# Substitutions in an antibody Fv modelled against TusA

## The starting interface

The starting design was an antibody Fv modelled against the sulfurtransferase TusA from Actinomycetota, where it lay across a helical surface and an adjoining strand. All structures and outcomes described here came from computation, and none was measured experimentally.

Target sequence: MSGPEEVLDCRGQRCPLPVINLARRLPELPVGAVVRVLADDPAAAVDIPAWCRMRGQEFVAAHPEGPGYDVRRRH

Starting design: VH: QVQLVQSGAEVKKPGSSVKVSCKASGYTFTNYLIEWVRQAPGQGLEWMGIIDPSTGIKSYNQRFKGRVTITADESTSTAYMELSSLRSEDTAVYYCARGEDDNGDLLWLWGQGTLVTVSS VL: DIVMTQTPLSLSVTPGQPASISCRSSQSVVTLNGRTLLHWYLQKPGQSPQLLIYEVSNRASGVPDRFSGSGSGTDFTLKISRVEAEDVGVYYCMQVSQVSLTFGQGTKLEIK

A model of the two together, with the target as the first chain:
Amino acid sequence: MSGPEEVLDCRGQRCPLPVINLARRLPELPVGAVVRVLADDPAAAVDIPAWCRMRGQEFVAAHPEGPGYDVRRRH
Amino acid sequence: QVQLVQSGAEVKKPGSSVKVSCKASGYTFTNYLIEWVRQAPGQGLEWMGIIDPSTGIKSYNQRFKGRVTITADESTSTAYMELSSLRSEDTAVYYCARGEDDNGDLLWLWGQGTLVTVSS
Amino acid sequence: DIVMTQTPLSLSVTPGQPASISCRSSQSVVTLNGRTLLHWYLQKPGQSPQLLIYEVSNRASGVPDRFSGSGSGTDFTLKISRVEAEDVGVYYCMQVSQVSLTFGQGTKLEIK
Repeated sequence: MSGPEEVLDCRGQRCPLPVINLARRLPELPVGAVVRVLADDPAAAVDIPAWCRMRGQEFVAAHPEGPGYDVRRRH
Repeated sequence: QVQLVQSGAEVKKPGSSVKVSCKASGYTFTNYLIEWVRQAPGQGLEWMGIIDPSTGIKSYNQRFKGRVTITADESTSTAYMELSSLRSEDTAVYYCARGEDDNGDLLWLWGQGTLVTVSS
Repeated sequence: DIVMTQTPLSLSVTPGQPASISCRSSQSVVTLNGRTLLHWYLQKPGQSPQLLIYEVSNRASGVPDRFSGSGSGTDFTLKISRVEAEDVGVYYCMQVSQVSLTFGQGTKLEIK
């Protein structure tokens, strides 16, 4: 698959701010699209997947080499 | 028929609190973020904060941090904004607003506004 | 925090004449992907604000084509090609940051 259709730069933000930003932007993309969230708060590793479960979206991956989290819009 | 209906006007004394309600109808309440914006008489619009009703996750404008509490009740499809330690400069019309279906950062749907007057 | 500055703060326009409102941000409001999250709202007397223009230049549903938006980076303009009586009210630009929404101070448009 190609890379993400949008990148949200949330580095320097403490949770829950990256998930708020994600919640604002994901509906702007087509269903099936992937957004990459850049977040360096360690809590994001827990909060972004948890947010996806609560909102019924797909957590695709955490990137092993950087502070990125890929989320796919399911609905 | 999609609408946000807010509670009625309130008159409050300095130092007290007010809780404004915002009832959603005609759509799935938990699918959309609810934002709060106020407007003092003759003044511009000021963003207060946001809540995701499906998760309870919220964020506040730092100018109000410590005095604002935003909540949502899924069972009644109602969001609430509570402002504590009221001062005269908190006299304003308070609005709730929701985004559009395909663009969550657009404040498309607005409540009718709730006038809160803080006076002795 | 991003500051949104509107000019003029007030204008009086003869019906049928054009109007132009400027909005400037203290920082770029362009995302990493090149999107510009700058919106315009109109608040008519006694009413709640209503969305007019989104993402610089896109008219919201039901907005007449006499309204147009333009700009890039930090400088944005709302234009009304022919002002009508129903256009009176206060116009606000708004930006969406990752943390907060910020409105300009508003531009009051009156008919003269």

Binder residues are marked HC (heavy chain) or LC (light chain) and numbered sequentially along each chain, without an antibody numbering scheme. HC Glu35, Asp52 and Asp105 formed salt bridges with TusA Arg24, Arg55 and Arg25, respectively, while HC Ile50 and Ile57 covered a nonpolar patch around TusA Ile20. CDR-L1 reached the strand at TusA Glu6 and Val7. Each candidate was made from, and compared with, the best design so far, termed the template.

## Heavy-chain contacts with the helices

HC L33S shortened a CDR-H1 leucine that rested against TusA Ala23 and Arg24. Following this substitution, the binder was predicted to bind far less tightly. No reliable pose was obtained, but serine was probably too small and polar to replace the leucine's nonpolar contact with the helix.

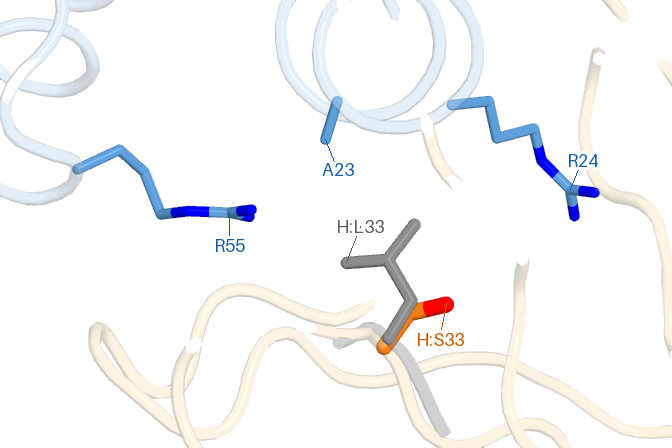
HC L33S is overlaid on the template pose near TusA Ala23, Arg24 and Arg55, with the old side chain gray, the new one orange and target residues blue. In every panel, a dashed line is a polar contact in that particular model; the discussion ignores those that don't recur across predictions.

HC D52L replaced the CDR-H2 aspartate that paired with TusA Arg55. Relative to the template, it seemed to strongly disfavor complex formation in the model. The candidate could not be placed with confidence. Leucine is similar in shape but uncharged, so loss of the salt bridge was the likely cause.

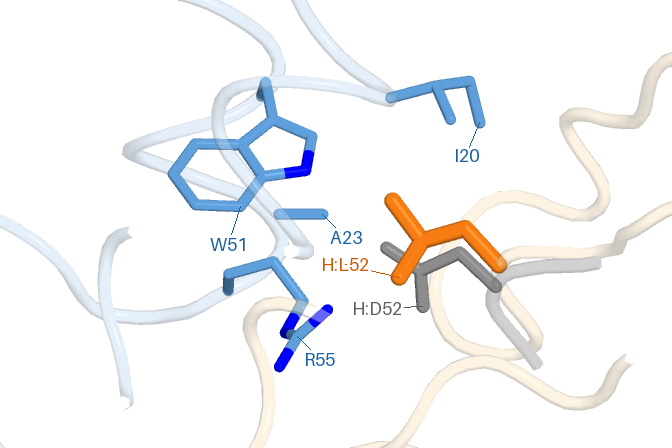
HC D52L is overlaid on the template pose beside TusA Ile20, Ala23, Trp51 and Arg55.

## The light-chain loops

LC L32F+Q98Y+L101K changed residues that had, respectively, touched TusA Asp9, hydrogen-bonded to Gln13 and lain against Arg24. Incorporating the set was predicted to reduce affinity. Its binding geometry was uncertain. The lysine might have repelled TusA Arg24, but its effect could not be separated from those of the two aromatic rings.

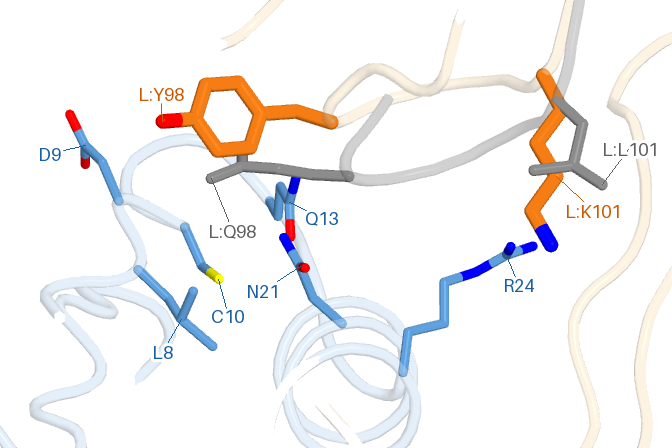
LC Q98Y and L101K are overlaid on the template pose near TusA Asp9, Gln13, Asn21 and Arg24.

LC L32S put serine in place of the CDR-L1 leucine that touched TusA Asp9. Judged against the template, this candidate's modelled hold was neither firmer nor looser, and it was not kept. The serine hydrogen-bonded to the backbone of TusA Val7, and LC Glu55 no longer lay near the like-charged TusA Glu28. These changes may only have offset the lost leucine contact.

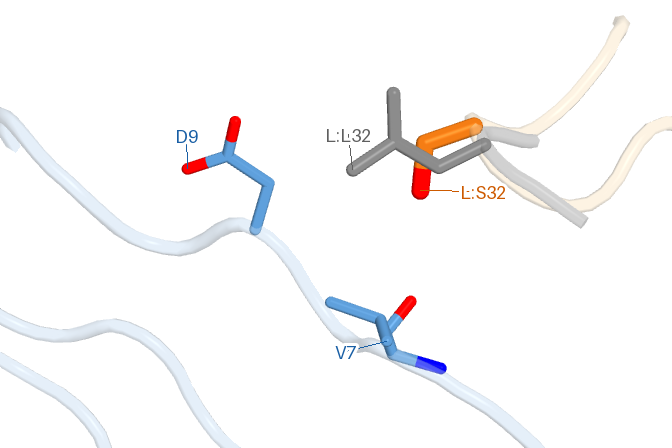
LC L32S is shown with TusA Val7 and Asp9.

## Around TusA Arg24, Arg25 and Glu28

HC D105L replaced a CDR-H3 aspartate that leaned on TusA Arg25 and formed a salt bridge with it, while also lying near the acidic Glu28. After this change, the binder was expected to bind much less tightly. No dependable pose emerged. Losing the ion pair presumably cost more than was gained by relieving any repulsion.

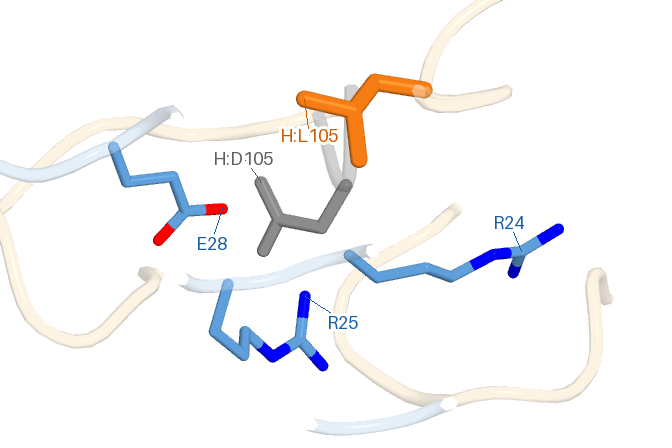
HC D105L is shown with TusA Arg24, Arg25 and Glu28.

HC L33W enlarged the side chain that lay against TusA Ala23 and Arg24. Compared with the template, it was computed to disfavor complex formation by a wide margin. Its contacts could not be assigned reliably, although the indole ring may have been too bulky. Together with the serine result, this suggested a site suited to a medium-sized nonpolar residue.

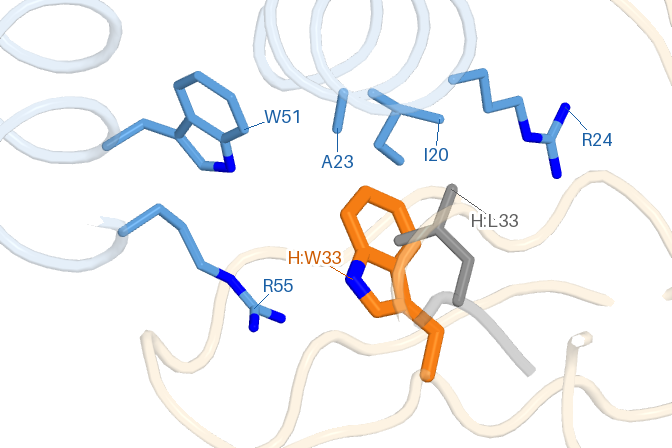
HC L33W is shown among TusA Ile20, Ala23, Arg24, Trp51 and Arg55.

LC R35L removed the CDR-L1 arginine that formed salt bridges with TusA Glu6 and Glu28. Introducing leucine lowered the predicted affinity. The model did not settle on a pose, but a neutral side chain would probably have left both glutamates without their positive partner on the binder.

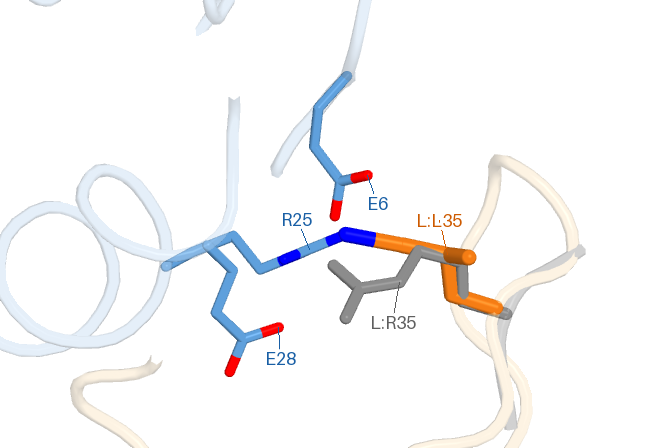
LC R35L is shown with TusA Glu6, Arg25 and Glu28.

HC D102M altered a CDR-H3 aspartate that only grazed TusA Pro27 and Glu28. The candidate's computed hold was about as firm as the template's, and the starting design was retained. Methionine made a backbone-to-backbone hydrogen bond with TusA Pro27 and contacted Leu29 and Pro30. Elsewhere, HC Asp101 paired with TusA Arg73, and LC Asn33 gained contacts with TusA Glu5 and Val7. The contacts did not explain why these additions brought no benefit.

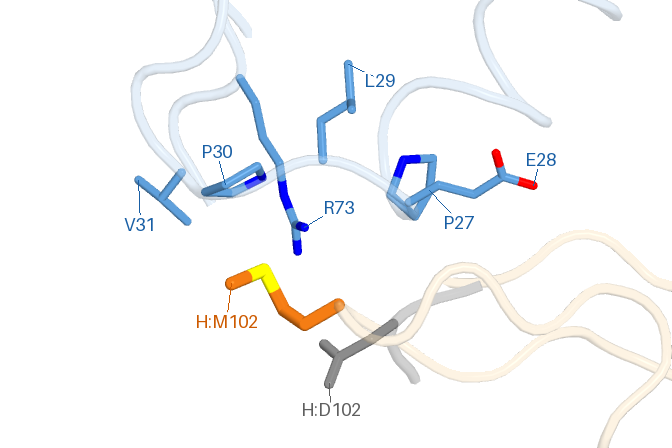
HC D102M is shown with TusA Pro27 through Val31 and Arg73.

LC V96S exchanged a CDR-L3 valine that made only marginal contact with TusA Arg24 and Arg25. With serine there, the binder was predicted to bind more tightly, and it became the template. A hydrogen bond formed between the serine's backbone and TusA Arg25. HC Asp101 and Asp102 both gained salt bridges to TusA Arg73, and HC Asp102 also made a backbone hydrogen bond with TusA Pro27. The smaller side chain may have let both CDR3 loops settle more favorably.

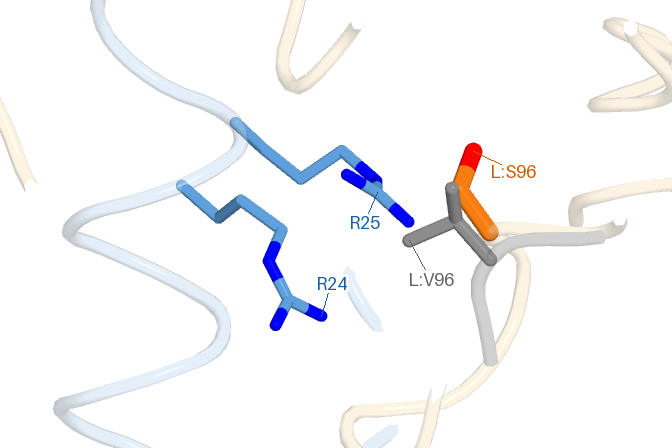
LC V96S is shown with TusA Arg24 and Arg25.

HC E35W replaced the glutamate that paired with TusA Arg24. Relative to the new template, it appeared in the model to disfavor complex formation severely. No trustworthy pose was found. Tryptophan removed the charge and added bulk, and either could have disrupted the site that received the arginine.

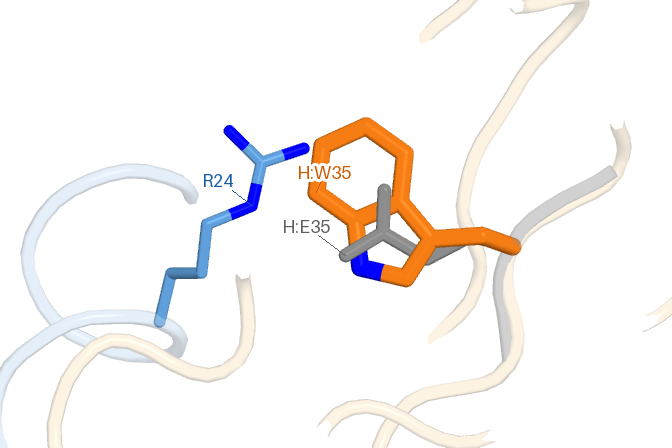
HC E35W is overlaid on the template pose beside TusA Arg24.

## Light-chain contacts with the strand and helix

LC L32S was tested again, now alongside LC Ser96, replacing the leucine that still touched TusA Asp9. Judged against the template, its predicted hold was firmer, and the substitution was carried forward. Serine lay against TusA Val7 and hydrogen-bonded to its backbone, while LC Asn33 moved its hydrogen bond from that residue to the backbone of TusA Glu5. LC Thr31 and Arg35 gained packing against TusA Glu6 and Glu28, respectively, although HC Asp102 lost its bond to TusA Pro27. A closer fit along the strand was the likely benefit, and it apparently depended on LC Ser96, since the same substitution had been neutral without it.

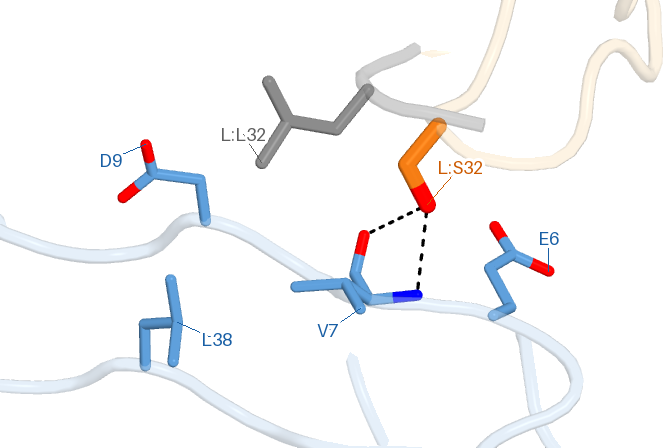
LC L32S is shown with TusA Glu6, Val7, Asp9 and Leu38.

LC V99E placed a charge at a valine that contacted TusA Leu17 and Ile20 and hydrogen-bonded through its backbone to Arg24. Incorporating it was expected to reduce affinity. The Fv adopted a different pose, in which the glutamate made backbone hydrogen bonds to TusA Arg14 and Asp41, touched Cys15 and Ala43, and approached the like-charged Asp47. The original nonpolar patch probably accommodated a carboxylate poorly.

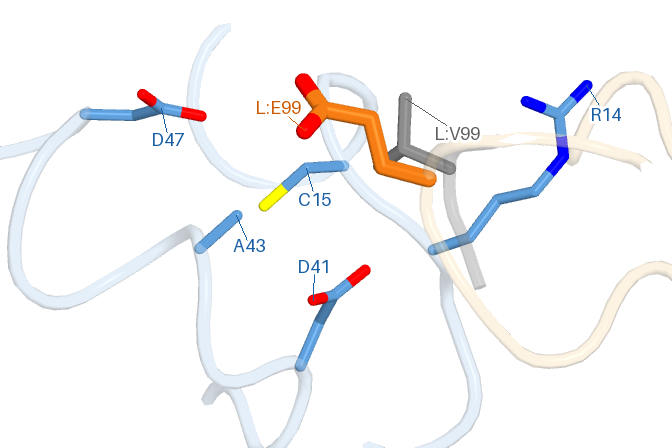
LC V99E is shown near TusA Arg14, Cys15, Asp41, Ala43 and Asp47, with the template overlaid on the candidate's pose.

## Loops facing the target's arginines

HC S54L+HC L106E+LC S97Y altered three loops. HC Ser54 had skimmed TusA Met54 and Arg55, HC Leu106 had rested on TusA Arg24, and LC Ser97 had scarcely reached TusA Arg25. Following these substitutions, the binder was predicted to bind more tightly, and all three entered the template. HC Glu106 kept the contact with TusA Arg24 and added a salt bridge to Arg25, despite lying near Glu28. HC Leu54 lay against TusA Arg55, whereas LC Tyr97 only brushed TusA Asn21 and Arg25. HC Asn31 lost its backbone hydrogen bond to TusA Arg55, and HC Asp52 lost its packing there and a hydrogen bond to TusA Trp51. The new ion pair and leucine contact plausibly outweighed these losses, but no substitution was tested alone.

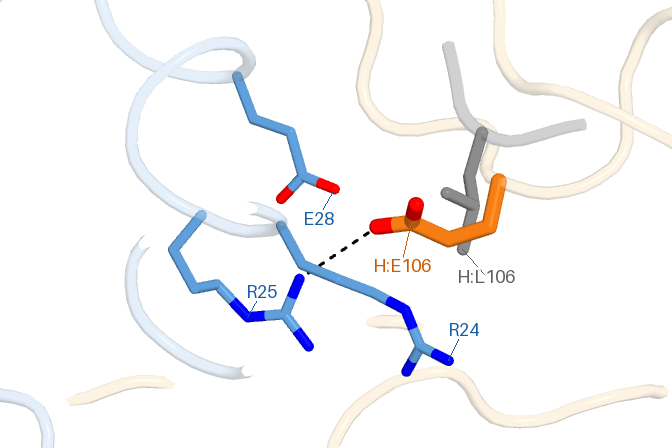
HC L106E is shown with TusA Arg24, Arg25 and Glu28.

HC I50T+L54W+D102G replaced the isoleucine on TusA Ile20 and Arg24, the leucine on Arg55 and the aspartate paired with Arg73. Against the template, this candidate's modelled hold was looser. Threonine hydrogen-bonded to TusA Arg24, and tryptophan covered TusA Met54 and Arg55 while bonding to the Met54 backbone. Glycine hardly touched TusA Pro27 and Glu28. The lost nonpolar contact and salt bridge may have outweighed the gains, although the individual effects were unresolved.

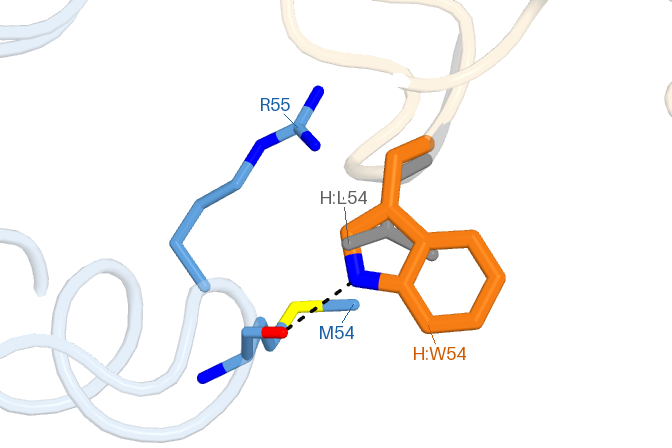
HC L54W is shown with TusA Met54 and Arg55.

HC D102P changed only the aspartate paired with TusA Arg73. Incorporating proline reduced the computed affinity. It made slight contact with TusA Pro27 and Glu28, and the salt bridge disappeared. TusA Arg25 also lost its salt bridge with HC Glu106 and its hydrogen bond with LC Ser96. Methionine had been tolerated here before this position paired with Arg73, so the penalty may have reflected the newer ion pair, proline's constraint on the loop, or both.

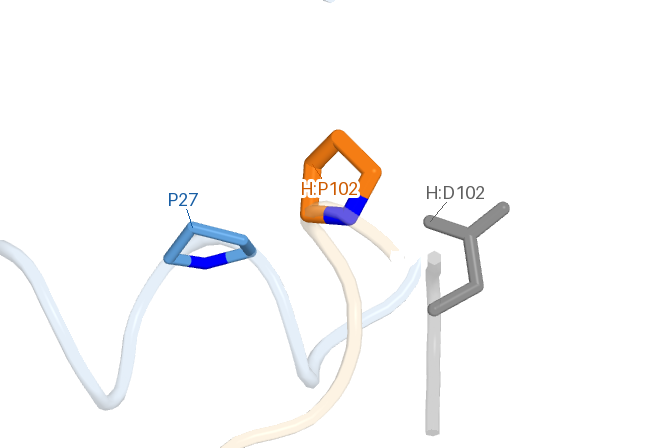
HC D102P is shown near TusA Pro27, with the template overlaid on the candidate's pose.

HC N31Q lengthened a CDR-H1 asparagine that by then only grazed TusA Arg55. Relative to the template, it seemed to leave modelled complex formation unaffected and was not adopted. Glutamine made similarly slight contact, although HC Asp52 regained its hydrogen bond to TusA Trp51. Exchanging one amide for another at the rim probably mattered little.

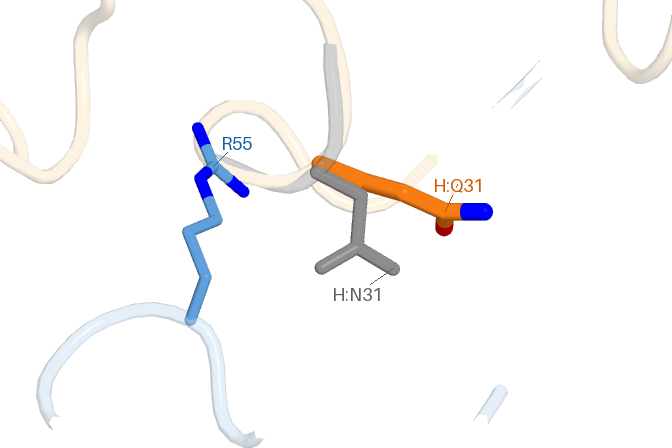
HC N31Q is shown with TusA Arg55.

## The interface as a whole

The best design carried HC S54L+L106E and LC L32S+V96S+S97Y. It was predicted to bind far better than the starting design, and its interface was modelled with confidence.

Final design: VH: QVQLVQSGAEVKKPGSSVKVSCKASGYTFTNYLIEWVRQAPGQGLEWMGIIDPLTGIKSYNQRFKGRVTITADESTSTAYMELSSLRSEDTAVYYCARGEDDNGDELWLWGQGTLVTVSS VL: DIVMTQTPLSLSVTPGQPASISCRSSQSVVTSNGRTLLHWYLQKPGQSPQLLIYEVSNRASGVPDRFSGSGSGTDFTLKISRVEAEDVGVYYCMQSYQVSLTFGQGTKLEIK

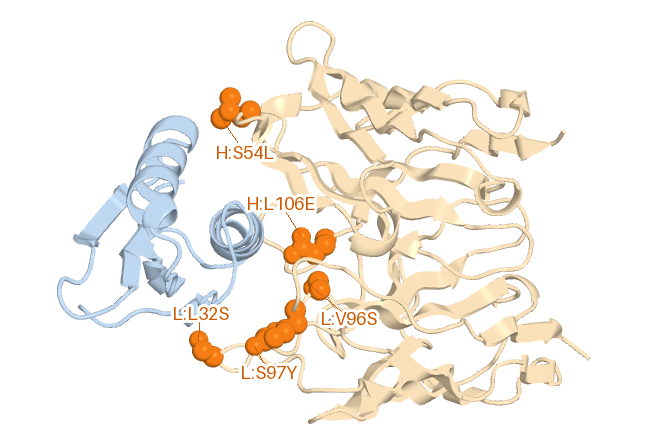
The whole final complex is shown with TusA pale blue, the binder pale orange and the side chains that differ from the start as orange spheres.

The predictions favored a binder that met TusA's arginines with acidic side chains: HC Glu35 for Arg24, HC Asp52 for Arg55, HC Glu106 for Arg25 and HC Asp102 for Arg73. HC Asp105 had mattered as the initial partner of Arg25, although it was not among the final contacts. TusA Glu6 and Glu28 called for the opposite charge, supplied by LC Arg35.

Around these pairs, the favored design used medium-sized aliphatic residues. HC Leu33 lay on TusA Ala23 and Arg24, and HC Ile50, HC Ile57 and LC Val99 covered the patch around TusA Ile20. HC Leu54 and LC Leu101 flanked TusA Arg55 and Arg24, respectively, although neither was varied alone. Small polar serine was preferred at LC 96 and, once that was present, at LC 32 beside the target's strand.

The predictions argued against replacing paired charges with nonpolar residues, making HC 33 much smaller or larger, placing an acid at LC 99, or introducing proline at HC 102. They also showed that additional contacts did not by themselves improve expected binding, and that a substitution neutral in one template could help in another.